The target was the Activator of Hsp90 ATPase homologue 1/2-like C-terminal domain-containing protein from Paenibacillaceae.

Target sequence: MVTERITGQTAAAGFQIGVRKTLAATREQLWNWLLSRQGLGHWLGELDELPLESGLRYETEEGVTGEVRVVKLQEQLRLTWQPPGWLAPSTVQIRLLAAAEDKTTLSFHQEKLRDAAARERMKQRWEAAIAAAQAAVTEMNG

Starting minibinder sequence: QPPAEPSPEQEDFLFRLGLAMAREFRRRGMPRDDIYERIRQILRPQFRSAEDLHFLVLEVLQALHDE

Structure prediction before any mutation:
């Protein structure tokens, strides 16, 4: 029997979501914001500093835990991400893609979400994080 | 010699190539999980990291879905 999968679901990744937006910012500006305490609070959780080495673990003030998997400076960050109450971690990847001089695409992608409701909540979170990045970059460039 | 990791420019090219293939496979009626596996197999030689390839293909499938 072939079971039809619903939106955002694959056998390889479970439920997944990706959002992206091109911002008038350099990769360096976005990287520095993403890893600042203020930036981390918008996407990762409340944490003074994220360790930037594969294999290191983190825990945010609200209890999100995970492991850093990939660090490519000013290009890519991948880590596991498990808030309290989740039975298993998800994996989050951020890419900074050069779109043009002084324009960068900020991309969030997440896999191993348990269900469609989690996928929708994460979509809203990543959209809000991108909006916060845009506001921060606008202030830097103003 | 083991393959080098693709540069950001090479990854961008591979993403665009993957999306073109995904569109064609969907047009031919291929199910999403088969599209994933076929693109993964075609692009495997370009990546040292299976996880990097995995995420590139997921990004392709997300882009395909958003069309």
């Amino acid at each position: 029997m072939v079971t039809e999968r619903i939106t955002g679901q694959t056998a390889a990744a479970g439920f997944q979501i990706g959002v992206r937006k091109t911002l008038a910012a350099t990769r360096e500006q976005l990287w520095n914001w993403l890893l600042s305490r203020q930036g981390l609070g918008h996407w990762l959780g409340e944490l003074d500093e994220l360790p930037l080495e594969s294999g290191l673990r983190y825990e945010t003030e609200e209890g999100v835990t995970g492991e850093v998997r990939v660090v490519k400076l000013q290009e890519q960050l991948r880590l596991t991400w498990q808030p309290p109450g989740w039975l298993a971690p998800s994996t989050v990847q951020i890419r900074l893609l050069a779109a043009a001089e002084d324009k960068t695409t900020l991309s969030f992608h997440q896999e191993k979400l348990r269900d469609a409701a989690a996928r929708e909540r994460m979509k809203q979170r990543w959209e809000a994080a991108i909006a916060a990045a845009q506001a921060a970059v606008t202030e830097m460039n103003g | 010699q083991p393959p080098a990791e693709p540069s950001p420019e090479q990854e961008d090219f591979l993403f665009r190539l993957g999306l073109a293939m995904a569109r064609e496979f969907r047009r031919r009626g291929m199910p999403r999980d088969d599209i994933y596996e076929r693109i993964r197999q075609i692009l495997r030689p370009q990546f040292r990291s299976a996880e990097d390839l995995h995420f590139l293909v997921l990004e392709v499938l997300q882009a395909l879905h958003d069309e």

All structures and binding changes described here came from a computational model's predictions, and none was measured.

## Variant 1: position 59

The first mutation was E to D at position 59, in the binder's third helix. E59 formed salt bridges with target R20 and R95, hydrogen-bonded to Q93 and lay against H109. The change was predicted to diminish binding. D59 kept the R95 salt bridge and hydrogen-bonded to S107 and H109, but lost R20 and Q93. The binder also shifted, gaining contacts through its first helix while its second left target T10, A11 and A12. In this setting, the shorter acid may have been unable to span both arginines. The starting sequence remained the working design.

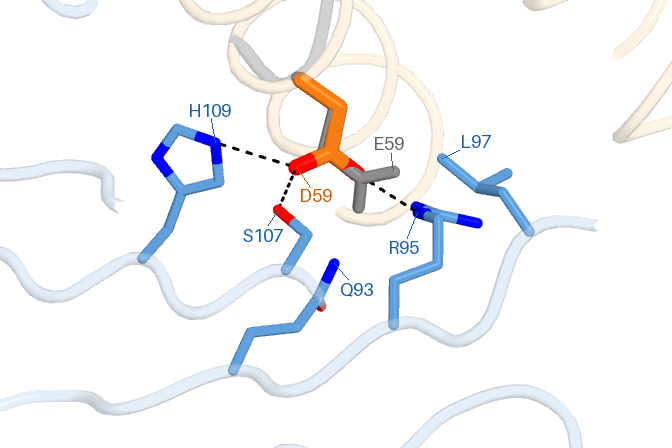
E to D at position 59 near target Q93, R95, L97, S107 and H109, with the old binder overlaid on the new pose (old side chain gray, new one orange, target residues blue). Each close-up shows one of several predicted models, with close polar atoms joined by dashes; the text goes by what most predictions agree on, which may be fewer bonds.

## Variant 2: position 58

Binder L58, in the third helix, rested against target A13, Q16, H109 and E111. With L to K at position 58, predicted affinity rose sharply. K58 stayed against H109 and hydrogen-bonded to Q16. The binder moved, giving up its second helix's contacts with target T10 to A12, while binder E5 and E11 formed salt bridges with target K72. Lysine's long chain and charged tip probably suited this largely polar patch, though the repositioning may also have contributed. This variant became the working design.

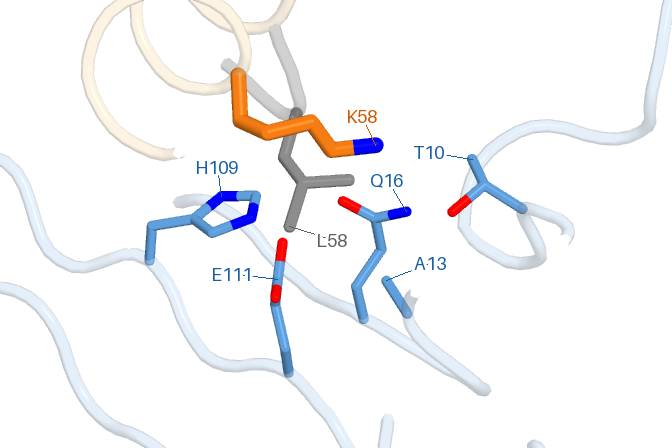
L to K at position 58, with target T10, A13, Q16, H109 and E111.

## Variant 3: position 5

Next came E to D at position 5, in the binder's N-terminal loop, where E5 formed a salt bridge with target K72. The modelled interaction was essentially unchanged. D5 only grazed K72, suggesting that this salt bridge contributed little. E5 was retained.

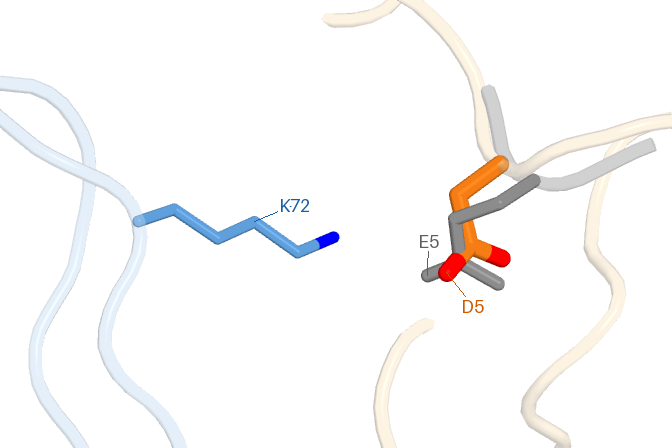
E to D at position 5, with target K72.

## Variant 4: position 59

E to D at position 59 was tried again, now alongside K58. Here binder E59 hydrogen-bonded to target Q93 and lay against R95 in a salt bridge. The variant underperformed the working design in silico. D59 held on to R95 but lost Q93 and found no new partner, so in this pose shortening the side chain seemed to bring only a cost. The mutation was not kept.

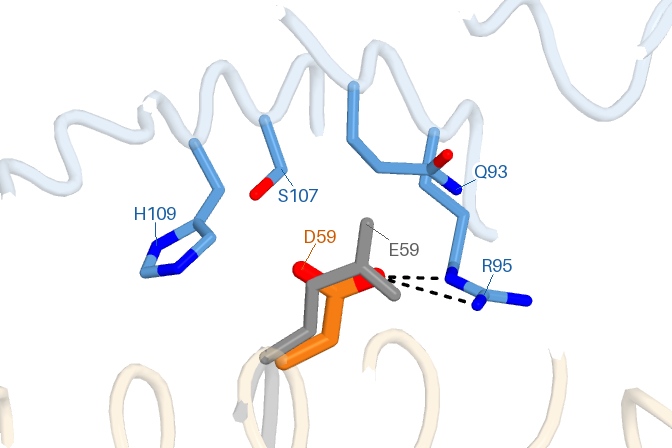
E to D at position 59, with target Q93, R95, S107 and H109.

## Variant 5: position 8

Binder P8, in the first helix, made only glancing contact with target R27 and E75. Changing P to E at position 8 was predicted to diminish binding greatly. The model could not place the variant with confidence, so contacts offered no explanation. Proline's rigidity may have shaped the start of the helix, or an acid may have been unwelcome near target E75. P8 stayed.

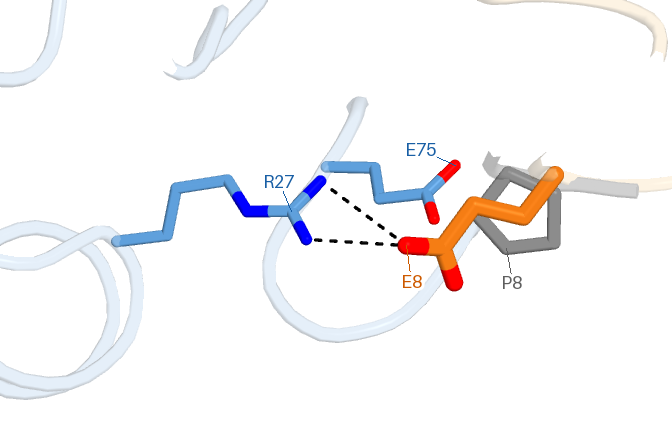
P to E at position 8, with target R27 and E75.

## Variant 6: position 11

The mutation was E to Y at position 11, in the first helix. Binder E11 formed salt bridges with target K72 and R95 and hydrogen-bonded to Q76, while pressing against the like-charged E75. Predicted affinity fell steeply. Y11 lay against target R95 and L97, and the binder shifted. Despite some new contacts, binder D12 lost its salt bridge to target R27, and binder F15 and E59 lost their packing against target L97 and R95, respectively. The ring was probably too bulky for this spot, and the mutation was dropped.

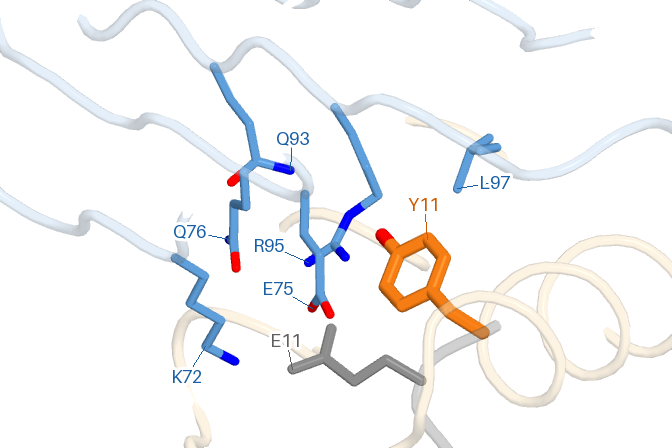
E to Y at position 11, with target K72, E75, Q76, Q93, R95 and L97.

## Variant 7: position 56

Binder L56, in the third helix, leaned against target R95. With L to I at position 56, the modelled interaction got much weaker. I56 scarcely reached R95, and binder E11 lost its hydrogen bond to target Q76. Isoleucine branches closer to the backbone and may have fitted the helix or the arginine's flank less well, though the contact changes were modest for so large an effect. Leucine was retained.

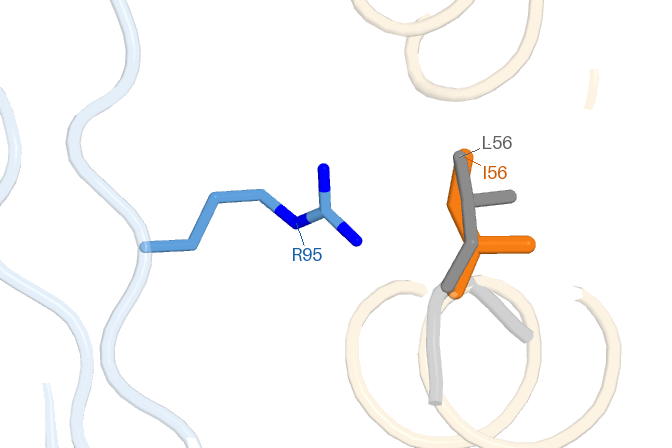
L to I at position 56, with target R95.

## Variant 8: position 11

E to Q at position 11 removed the charge from the binder residue that paired with target K72 and R95 and touched E75 and Q76. This variant underperformed by a wide margin in silico. Q11 hydrogen-bonded to E75 and R95, but the salt bridges were gone. A long polar side chain may have needed charge pairing to offset the cost of sitting in this site. The working design kept E11.

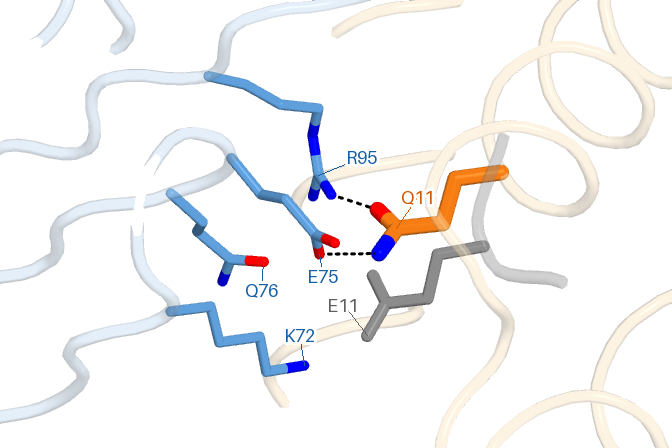
E to Q at position 11, with target K72, E75, Q76 and R95.

## Variant 9: position 34

Binder D34, in the second helix, had no lasting contact with the target. D to T at position 34 left predicted affinity about level. T34 found no steady partner either, as expected for a position outside the interface, and was not carried forward.

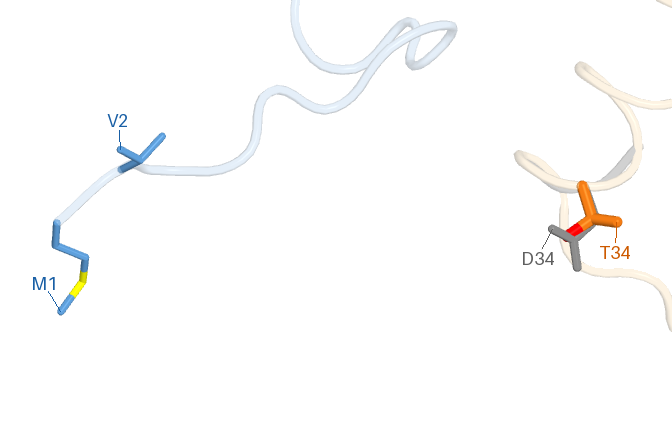
D to T at position 34, with target M1 and V2.

## Variant 10: position 59

E to N at position 59 replaced the binder acid that engaged target Q93 and R95 with a shorter, neutral amide. The modelled interaction weakened substantially. The binder adopted another pose, with N59 hydrogen-bonding to target R20 and S107 and touching L97 and T105. Hydrogen bonds apparently could not stand in for a negative charge between the target's arginines. E59 remained.

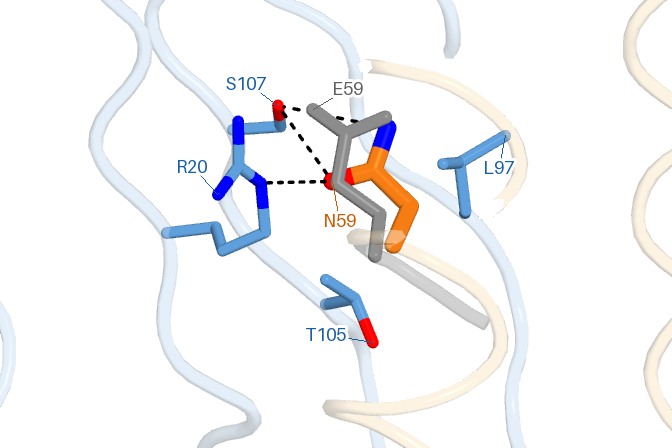
E to N at position 59, with the old binder overlaid on the new pose and target R20, L97, T105 and S107 drawn.

## Variant 11: position 11

Binder E11 still sat between its salt-bridge partners, target K72 and R95, close to E75 and Q76. The mutation E to V at position 11 was predicted to boost binding. V11 merely brushed target R95 and L97, so new contacts did not explain the gain. Relief of repulsion from E75 was not enough either, since tyrosine and glutamine also removed the charge. Valine may have done so without leaving a bulky or polar group to accommodate. It joined K58 in the working design.

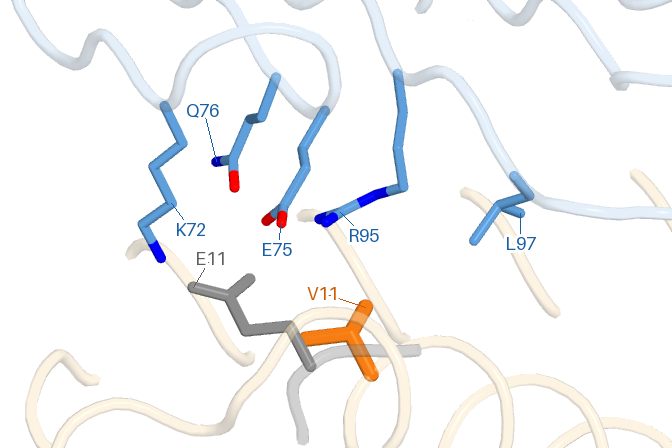
E to V at position 11, with target K72, E75, Q76, R95 and L97.

## Variant 12: position 59

E to D at position 59 was now made alongside both V11 and K58. Binder E59 again contacted target Q93 and R95. This time predicted affinity rose. D59 formed a salt bridge with target R20 and hydrogen-bonded to S107 and, through a backbone bond, to H109. Binder D52 gained a backbone hydrogen bond with target R95, and binder L56 settled against that arginine. Binder Q62 traded its hydrogen bond to target G18 for contact with R20.

Only V11 distinguished this sequence from variant 4, so the value of aspartate depended on position 11. Removing E11, a partner of target R95, may have let the contacts around that arginine reorganize. D59 was carried forward.

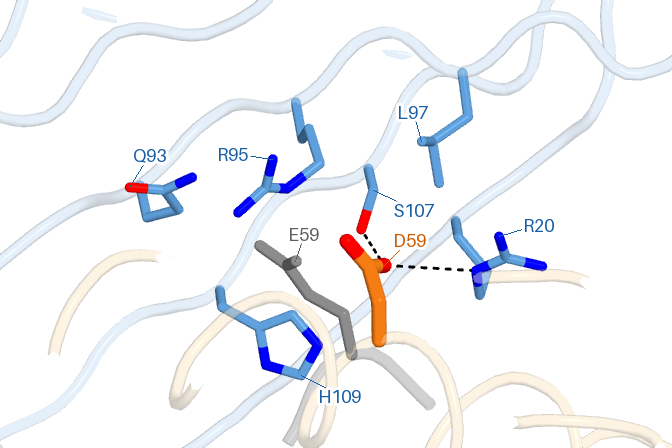
E to D at position 59, with target R20, Q93, R95, L97, S107 and H109.

## Variant 13: position 12

Binder D12, in the first helix, formed a salt bridge with target R27 and lay against A98, hydrogen-bonding to its backbone. D to L at position 12 produced a large fall in predicted affinity. L12 hardly met A98, and the binder shifted, breaking contacts from binder F15 to target R20 and from binder D52 and L56 to target R95. Leucine could supply neither polar interaction, which probably unmoored the first helix. D12 was kept.

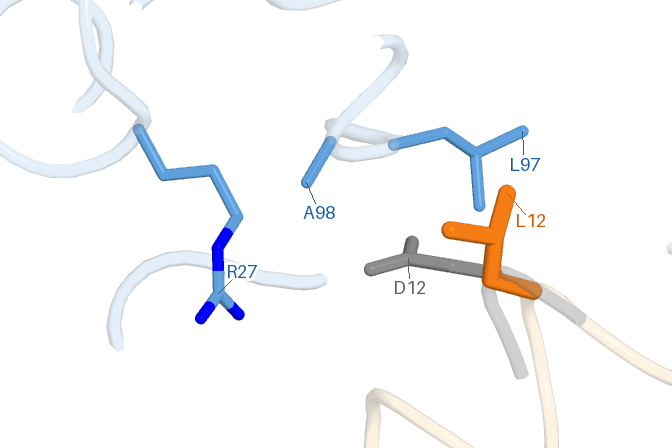
D to L at position 12, with target R27, L97 and A98.

## Variant 14: position 59

D to S at position 59 removed the binder acid that engaged target R20, S107 and H109. The change was predicted to diminish binding severely, and no reliable bound arrangement emerged. Taken with the asparagine variant, this suggested that the position needed a negative charge. The working design was unchanged.

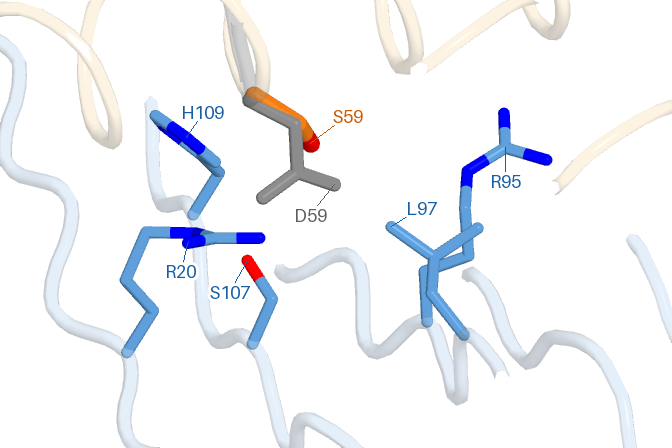
D to S at position 59, with the variant overlaid on the earlier design's pose and target R20, R95, L97, S107 and H109 drawn.

## Variant 15: position 7

Binder S7, in the loop before the first helix, lightly touched target E75. With S to D at position 7, the modelled interaction got weaker. D7 made the same faint contact, leaving the cause unclear, although repulsion from E75 was plausible. Serine stayed.

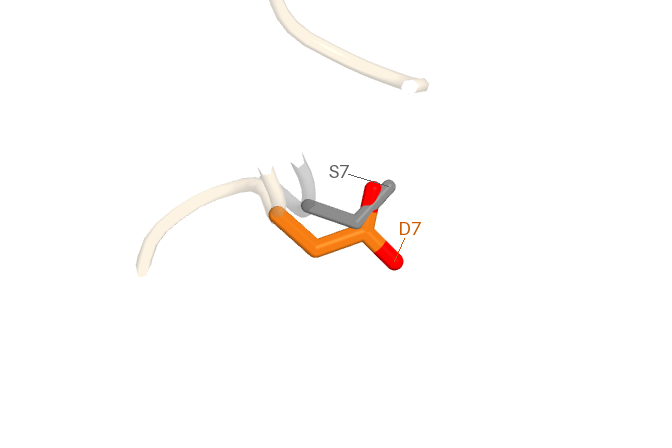
D in place of S at position 7, with no target residue close enough to be drawn.

## Variant 16: position 62

The mutation was Q to W at position 62, in the third helix, where binder Q62 rested on target G18 and R20. The variant greatly underperformed in silico. W62 covered target Q16, I17 and G18 and hydrogen-bonded to H109. Some contacts formed elsewhere, but binder F15 left target R20, and binder D52 lost its hydrogen bonds with target Q76 and R95. Accommodating the large ring probably disturbed the rest of the interface, and the mutation was discarded.

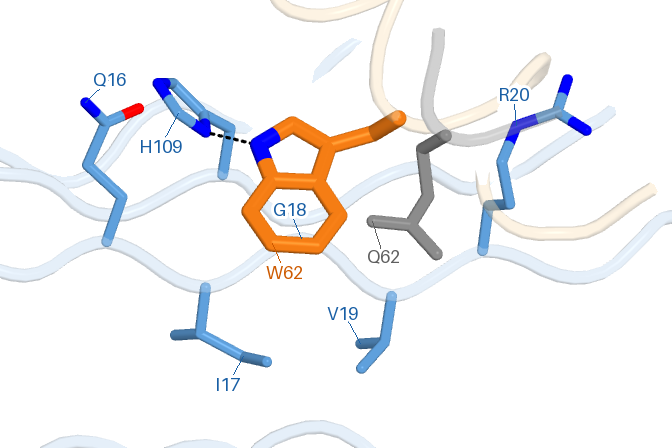
Q to W at position 62, with target Q16, I17, G18, V19, R20 and H109.

## Variant 17: position 12

D to Q at position 12 put a neutral amide where the binder's aspartate engaged target R27 and A98. Predicted affinity fell. In a different binding pose, Q12 touched target L97 and kept the hydrogen bond to the A98 backbone, but lacked the R27 salt bridge. Keeping that hydrogen bond may explain why the loss was milder than with leucine. D12 remained.

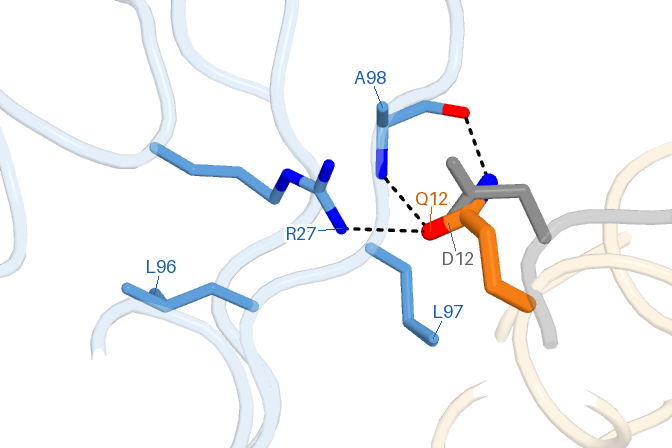
D to Q at position 12, with target R27, L96, L97 and A98.

## Variant 18: position 52

Binder D52, in the third helix, formed salt bridges with target K72 and R78, a hydrogen bond with Q76 and a backbone hydrogen bond with R95. D to E at position 52 made the modelled interaction far weaker. E52 kept Q76 and R78 but lost K72 and R95. Binder D59 gained a salt bridge to target R95, while binder E5 and D12 parted from target K72 and A98, respectively. The longer acid probably overshot a closely spaced site, and it was not adopted.

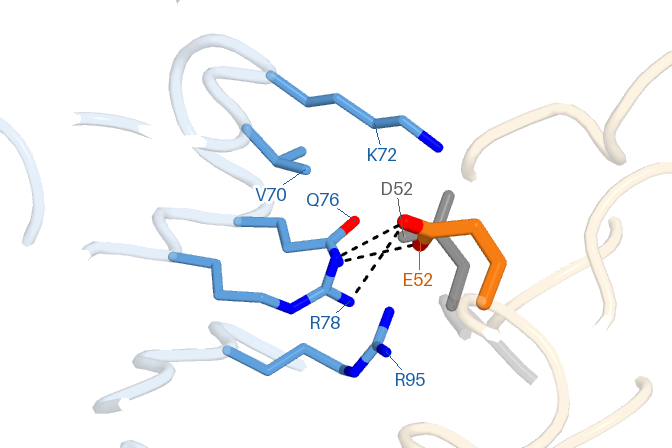
D to E at position 52, with target V70, K72, Q76, R78 and R95.

## The final design and the target's preferences

The best design overall was variant 12, carrying E to V at position 11, L to K at position 58 and E to D at position 59. It far outperformed the starting design in silico, with a confidently predicted interface.

Final sequence: QPPAEPSPEQVDFLFRLGLAMAREFRRRGMPRDDIYERIRQILRPQFRSAEDLHFLVKDVLQALHDE

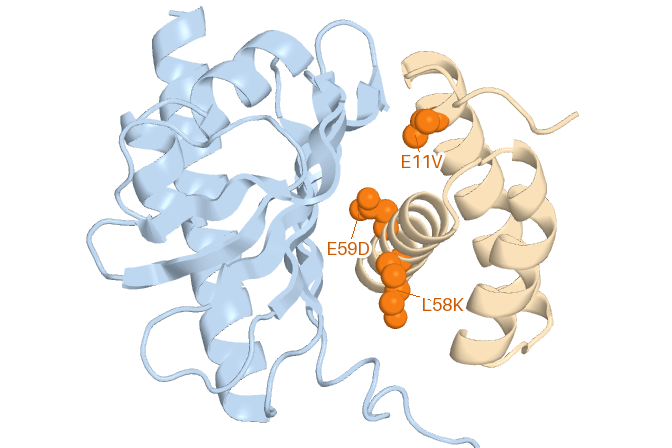
The whole final complex, with the target pale blue, the binder pale orange and the side chains that differ from the start shown as orange spheres.

The predictions favored a helix lying across the target's strands, with acids fitted to its basic residues. Binder D52 served target K72 and R78, and D59 served R20, though aspartate beat glutamate at 59 only once V11 was present. Binder K58 suited target Q16 and H109, L56 suited R95, and Q62 suited G18 and R20. Binder E51, H54 and F55 also contacted the patch around target R78, H109 and E111, but were never varied.

In the binder's first helix, the model favored aspartate at 12 for target R27 and A98, a small nonpolar residue at 11 and proline at 8. The untested F15 lay against target R20 and L97. Binder positions 5 and 34 tolerated the changes tried.

The predictions argued against neutral replacements at binder positions 12 and 59, a longer acid at 52, isoleucine at 56, glutamine at 11, large rings at 11 or 62, and added acids at 7 or 8, near target E75.